Q: The target is an anti-sigma factor antagonist from Desulfocurvibacter africanus, possibly one domain of it, and the binder is an antibody Fv.

Target: MDMEDRKENGRLVIRVSGRLDSATAPRFEERLMAAISGGEKRIAVNFESLEYISSAGLRVLLKAARELKTAGGGLALCCMRDYIREVFDLSGFVSIIPVVATEGEALNKIG

Starting design: VH: EVQLQESGPSLVKPSQTLSLTCSVTGDSSPYDIWSWIRKFPGNKLEYMGYILYDGFTNYHPSLKSRISITRDTSKNQYYLQLNSVTTEDTATYYCASLYKGVWGAGTTVTVSS VL: DIVLTQSPATLSVTPGDSVSLSCRASQSVDNYLHWYQQKSHESPRLLIKYASTRLSGIPSRFSGSGSGTDFTLSINSVETEDFGMYFCQQIYSLPQTFGGGTKLEIK

Modelled complex:
Amino acid sequence: MDMEDRKENGRLVIRVSGRLDSATAPRFEERLMAAISGGEKRIAVNFESLEYISSAGLRVLLKAARELKTAGGGLALCCMRDYIREVFDLSGFVSIIPVVATEGEALNKIG
Amino acid sequence: EVQLQESGPSLVKPSQTLSLTCSVTGDSSPYDIWSWIRKFPGNKLEYMGYILYDGFTNYHPSLKSRISITRDTSKNQYYLQLNSVTTEDTATYYCASLYKGVWGAGTTVTVSS
Amino acid sequence: DIVLTQSPATLSVTPGDSVSLSCRASQSVDNYLHWYQQKSHESPRLLIKYASTRLSGIPSRFSGSGSGTDFTLSINSVETEDFGMYFCQQIYSLPQTFGGGTKLEIK
Repeated sequence: MDMEDRKENGRLVIRVSGRLDSATAPRFEERLMAAISGGEKRIAVNFESLEYISSAGLRVLLKAARELKTAGGGLALCCMRDYIREVFDLSGFVSIIPVVATEGEALNKIG
Repeated sequence: EVQLQESGPSLVKPSQTLSLTCSVTGDSSPYDIWSWIRKFPGNKLEYMGYILYDGFTNYHPSLKSRISITRDTSKNQYYLQLNSVTTEDTATYYCASLYKGVWGAGTTVTVSS
Repeated sequence: DIVLTQSPATLSVTPGDSVSLSCRASQSVDNYLHWYQQKSHESPRLLIKYASTRLSGIPSRFSGSGSGTDFTLSINSVETEDFGMYFCQQIYSLPQTFGGGTKLEIK
């Protein structure tokens, strides 16, 4: 699992590639929590190159979404492949965290 | 080219556990997610829950105290257990991949003494 | 729970008629609404996902529209094989829920 990040007009964009499973989810959680502790309030996660997500990865996203909402910000997800999207659809996840097609849409959702 | 078949008893007594098996054949994917849905008399459909490919489960809140969805990946089989059944659990039970639009033929279970 | 109300409960038509089936949600589900067909003694068949995306192999006479709370399944020129039950399902929020169905029957 690899992560690349950048800032886009005061918003953090994290591109995740590879797998988010029980072995890699802790490193993703550490990055998100460090960003939030460091004052980031608006985060977009680009899943274009994500190949797999387990329940461990989902829990990290839910935790981050809750923390960002408490901080007055938000989290949005984008660009996921169809089979990855199904996990979020079945979980009712889209009512909690915006899941959108493009990075531009994600940035619009988080303000 | 993915096929689903439900199996199990057609009659279960009140207070017992209903146990059903979903057998999956054909070209399934390691990313497939399998759901259980039931259809009551009168055509009401209820989504019961699913099992994710890592074994994580999610259940309808009204059922979570009595439902268990499990799997045996070596057999490509998925199991439904519903504890403490009543006559209100009489329904046709389906396993499905909702996203792919593939459903099993369904199995009718009557709960009666 | 998000309640989906389908109307009419029964729709009697002659083959060749065009029809619209309504599904109304108790709160917004954006476009996270699917349409199914179920004929007698058959399992449900997914027709439309995400309000308007027709699945491969579904005849073009079926179309879906709407977003938010008001959704429509349209069938242009009903054919004899189209008679049966039609259900909507929301996948926006847990628990996922289905509508009560519309029976499409021959007049």

How does this design sit on the target?

A: All structures and binding outcomes here are computed, not measured. Numbering runs sequentially along each chain; binder residues carry VH or VL, and unprefixed residues are the target's.

VH Tyr31 lies against Tyr52 and Tyr83, while CDR-H2 covers Tyr52 through Ser55. VH Ile33 and VH Tyr99 meet the helix bearing Glu86, Val87 and Leu90. On that helix, VL Tyr32 hydrogen-bonds to Arg85, VL Tyr50 to Asp89, and VL Gln96 to the Leu90 backbone. CDR-L3 also rests on the following loop at Gly92, Val94 and Ser95.

Q: What does VH L52F/L98E do?

A: Predicted binding is stronger, and this variant becomes the incumbent. In CDR-H2, VH Leu52 touched only Ser55, whereas the larger phenylalanine also reaches Ser54 and the nonpolar Leu58 and Val87. In CDR-H3, VH Glu98 lies against Leu90, where the leucine had no lasting contact. Elsewhere, VH Tyr50 gains a hydrogen bond to the Ser91 backbone and VL Gln96 loses its bond. This comparison cannot divide the credit between the replacements.

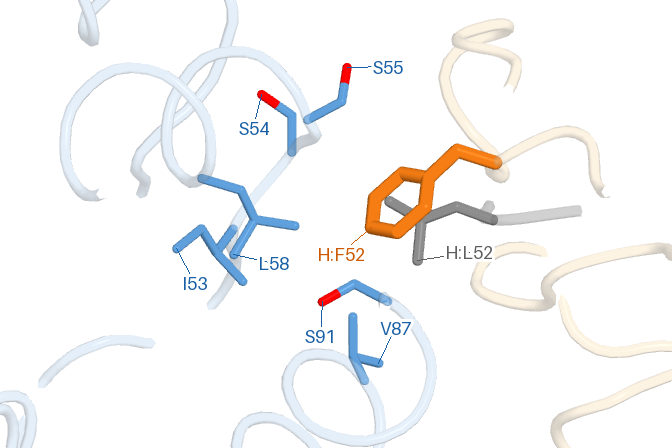
VH L52F, with the old side chain gray, the new one orange, and target residues including Ser54, Ser55, Leu58 and Val87 blue. Here and below, any dashes link polar atoms that lie close in one sampled model; the text counts only contacts that most of the models share.

Q: And adding VL I91F?

A: It makes predicted binding much stronger and is carried forward. The CDR-L3 isoleucine only grazed the target, while phenylalanine settles against Asp89 and Leu90, probably filling space left open beside the helix. VH Ser29 also gains a hydrogen bond to Tyr83.

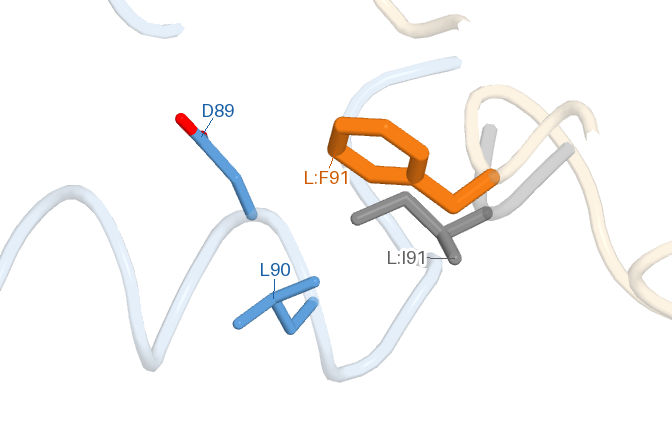
VL I91F with target Asp89 and Leu90.

Q: How does VH S29D with VL Y32S fare?

A: Predicted binding is much weaker, so the incumbent stays. VH Asp29 in CDR-H1 loses the bond to Tyr83. In CDR-L1, VL Tyr32 bonded to Arg85 and leaned on Asp89 and Val94; serine keeps a hydroxyl but has little reach, merely brushing Val94. Either loss could be responsible.

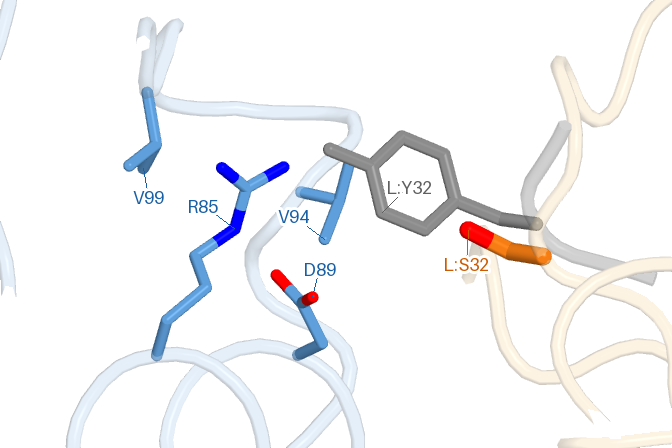
VL Y32S with target Arg85, Asp89, Val94 and Val99.

Q: What about VH D32A/E98D?

A: This pair weakens predicted binding and is dropped. VH Asp32 had only a faint contact with Tyr83, which alanine lacks. VH Asp98 keeps glutamate's charge but, one carbon shorter, scarcely reaches Leu90. Neighboring CDR-H1 hydrogen bonds to Tyr83 also disappear, so the cost may arise in either loop.

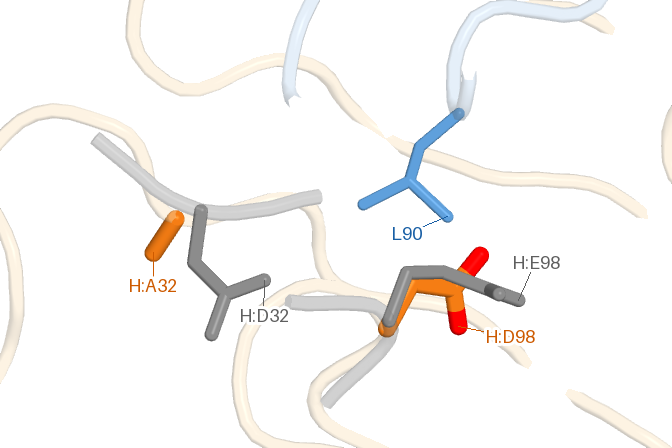
VH D32A/E98D with target Leu90.

Q: What happens with VH E98L alone, restoring the starting residue?

A: The reversion is predicted to bind more weakly, so glutamate stays. Leucine hardly meets Leu90, and the CDR-H1 bonds to Tyr83 again vanish. With both leucine and aspartate falling short of Leu90, glutamate's reach may matter more than charge or hydrophobicity alone.

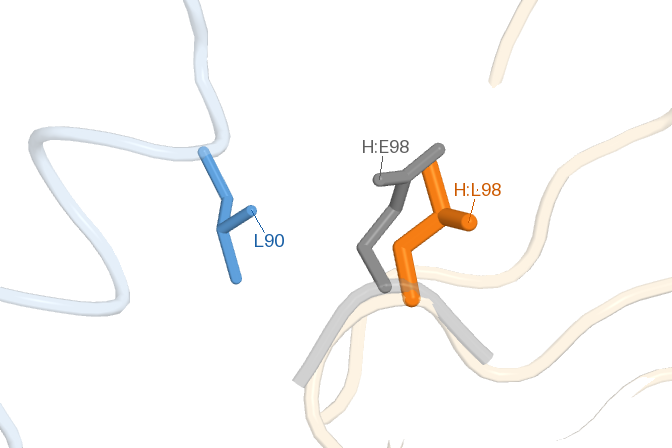
VH E98L with target Leu90.

Q: And VH Y31D together with VL Y92N?

A: Much weaker binding is predicted, and neither is kept. VH Asp31 holds on to Tyr83 but gives up Tyr52. In CDR-L3, VL Tyr92 lay across Val94 and Ser95, with its backbone hydrogen-bonded to Ser95; asparagine only skims that loop. Both replacements trade a broad ring for a small polar group, and their effects cannot be separated here.

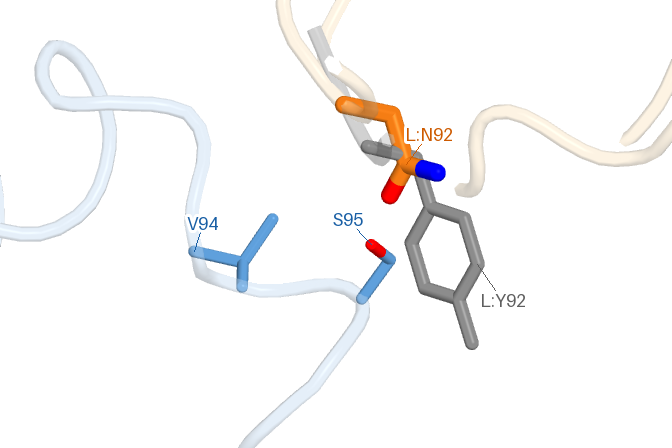
VL Y92N with target Val94 and Ser95.

Q: What comes of VH I33H/F52L?

A: The variant's predicted binding is far weaker than the incumbent's. VH Ile33 in CDR-H1 fitted against Val87, Leu90 and Ser91, but the more polar histidine retains only Leu90. Back as leucine, VH position 52 makes just glancing contacts. Both changes loosen the cover over Val87, a plausible shared cause.

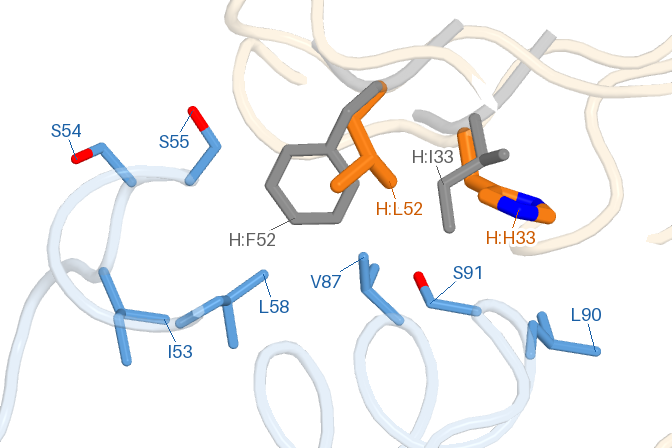
VH I33H/F52L with target residues including Ser55, Leu58, Val87, Leu90 and Ser91.

Q: How about VL Y50I?

A: This replacement alone leaves predicted binding much weaker. VL Tyr50 in CDR-L2 rested on Glu86 and Asp89 and hydrogen-bonded to the latter. Isoleucine makes no stable contact, presumably because it is shorter and offers these acidic side chains no donor. The CDR-H1 bonds to Tyr83 are lost too.

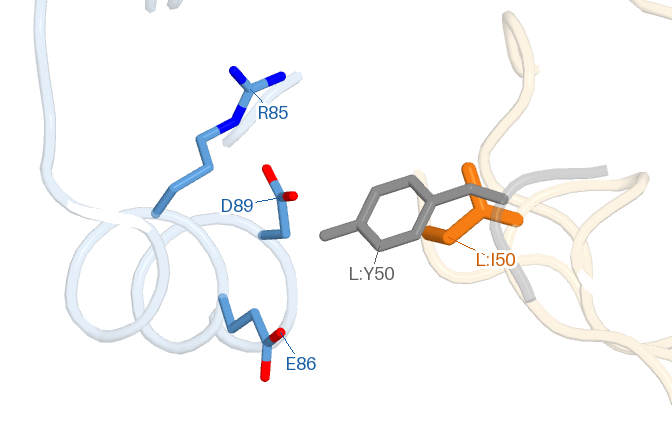
VL Y50I with target Arg85, Glu86 and Asp89.

Q: What does VL Y92W give?

A: Weaker predicted binding, so tyrosine remains. Tryptophan still covers Val94 and Ser95, but the backbone-to-backbone bond with Ser95 is gone. The bulkier ring may nudge the two loops out of alignment.

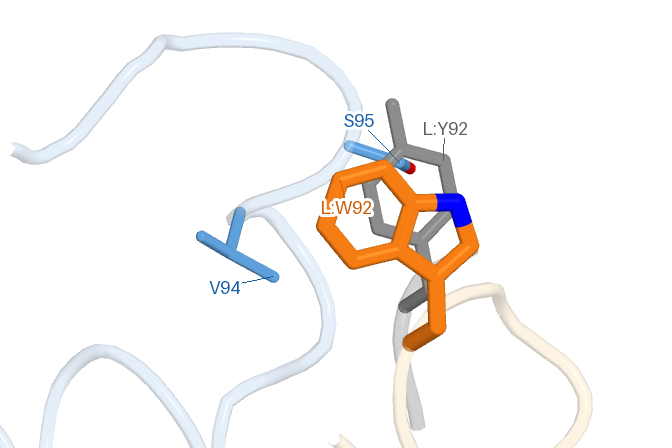
VL Y92W with target Val94 and Ser95.

Q: And next door, VL S93T?

A: Predicted binding is about the same, and the incumbent keeps serine. Threonine hydrogen-bonds to Ser95, where serine only brushed Gly92 and Ser95. An added bond need not bring a net gain, perhaps because it replaces bonds to water.

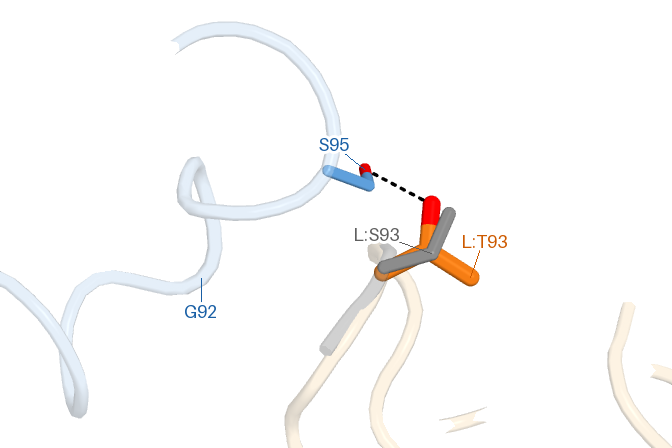
VL S93T with target Gly92 and Ser95.

Q: How does VL Y50L/Y92R compare?

A: It is predicted to bind much more weakly. Leucine at VL position 50, like isoleucine, loses Glu86 and Asp89. VL Arg92 stays beside Ser95 but gives up the backbone-to-backbone bond and the nonpolar contact with Val94. Replacing VL Tyr50 was already costly alone, so arginine's share is uncertain.

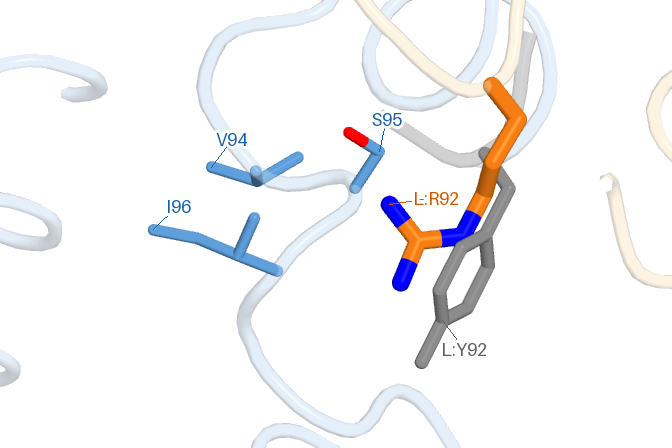
VL Y92R with target Val94, Ser95 and Ile96.

Q: What about VH S29D with VL Y92H?

A: Predicted binding comes out far weaker. VH Asp29 again lacks serine's bond to Tyr83. VL His92 keeps a ring against Val94 and Ser95, yet its backbone no longer bonds to Ser95. Neither replacement appears alone, so the blame remains open.

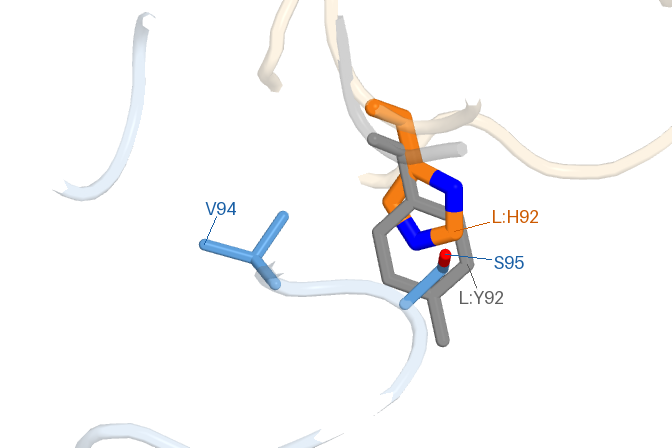
VL Y92H with target Val94 and Ser95.

Q: What is the effect of VL K49Y, in the framework?

A: It greatly weakens predicted binding, and lysine stays. VL Lys49 formed a salt bridge with Glu86, whereas neutral tyrosine finds no steady partner. Losing that charge pair is the likely cause, though several CDR-H1 contacts also go. Framework residues can evidently belong to the interface.

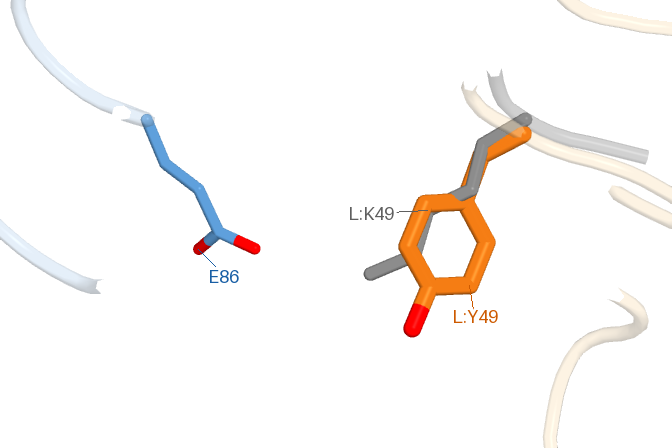
VL K49Y with target Glu86.

Q: And VH Y31L?

A: Predicted binding is essentially unchanged, so the incumbent stands. Leucine preserves the contacts with Tyr52 and Tyr83 and the bond from its own backbone to Tyr83. Since aspartate lost Tyr52, this position seems to call for nonpolar bulk, aromatic or not.

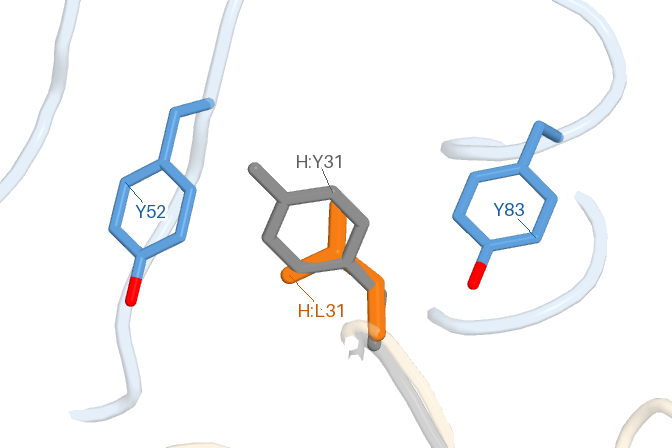
VH Y31L with target Tyr52 and Tyr83.

Q: What does VL Q96K do?

A: Predicted binding becomes stronger, making this the new incumbent. VL Gln96 in CDR-L3 had lost its starting hydrogen bond and only grazed Leu90 and Ser91. Lysine restores a bond to the Leu90 backbone, probably because its long, flexible side chain can bring a donor to the carbonyl.

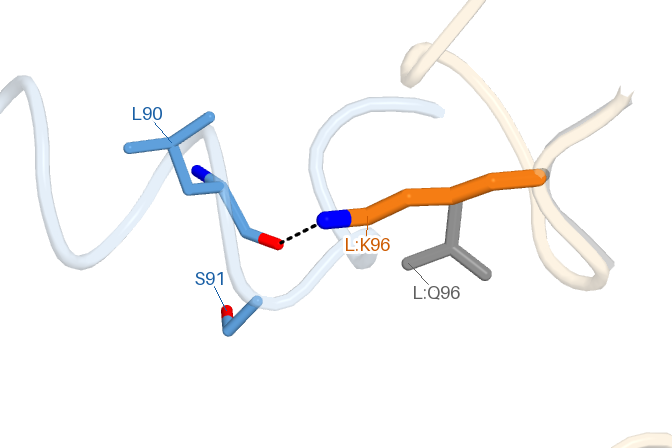
VL Q96K with target Leu90 and Ser91.

Q: Which design is best overall?

A: The one carrying VH L52F/L98E and VL I91F/Q96K. Its predicted binding is much stronger than the starting design's, and its interface is modelled with confidence.

Final design: VH: EVQLQESGPSLVKPSQTLSLTCSVTGDSSPYDIWSWIRKFPGNKLEYMGYIFYDGFTNYHPSLKSRISITRDTSKNQYYLQLNSVTTEDTATYYCASEYKGVWGAGTTVTVSS VL: DIVLTQSPATLSVTPGDSVSLSCRASQSVDNYLHWYQQKSHESPRLLIKYASTRLSGIPSRFSGSGSGTDFTLSINSVETEDFGMYFCQQFYSLPKTFGGGTKLEIK

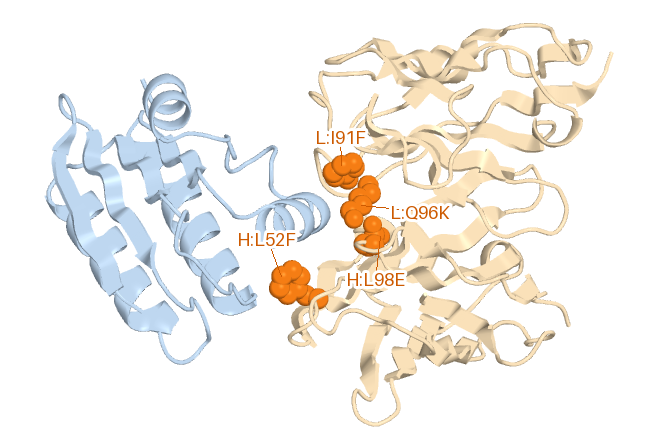
The whole final complex, with the target pale blue, the binder pale orange, and side chains that differ from the start as orange spheres.

Q: So what does this target want from a binder?

A: The predictions favor close cover of the helix around Val87 and Leu90: a phenylalanine ring at VL 91, glutamate's reach at VH 98, and lysine at VL 96 to bond with the target backbone. Nonpolar VH Phe52 and VH Ile33 also appear favored, though only paired replacements support them.

The helix's charged residues are best matched by polar partners: VL Lys49 for Glu86, VL Tyr50 for Asp89 and, less certainly, VL Tyr32 for Arg85. At VL 92, tyrosine best combines contact with Val94 and backbone bonding to Ser95, while VH 31 accepts tyrosine or leucine.

The predictions disfavor removing the salt bridge, putting aliphatic side chains at VL 50, enlarging VL 92 to tryptophan or shortening VH 98. On paired evidence, they also argue against aspartate at VH 29 and against trading interface tyrosines for small polar residues.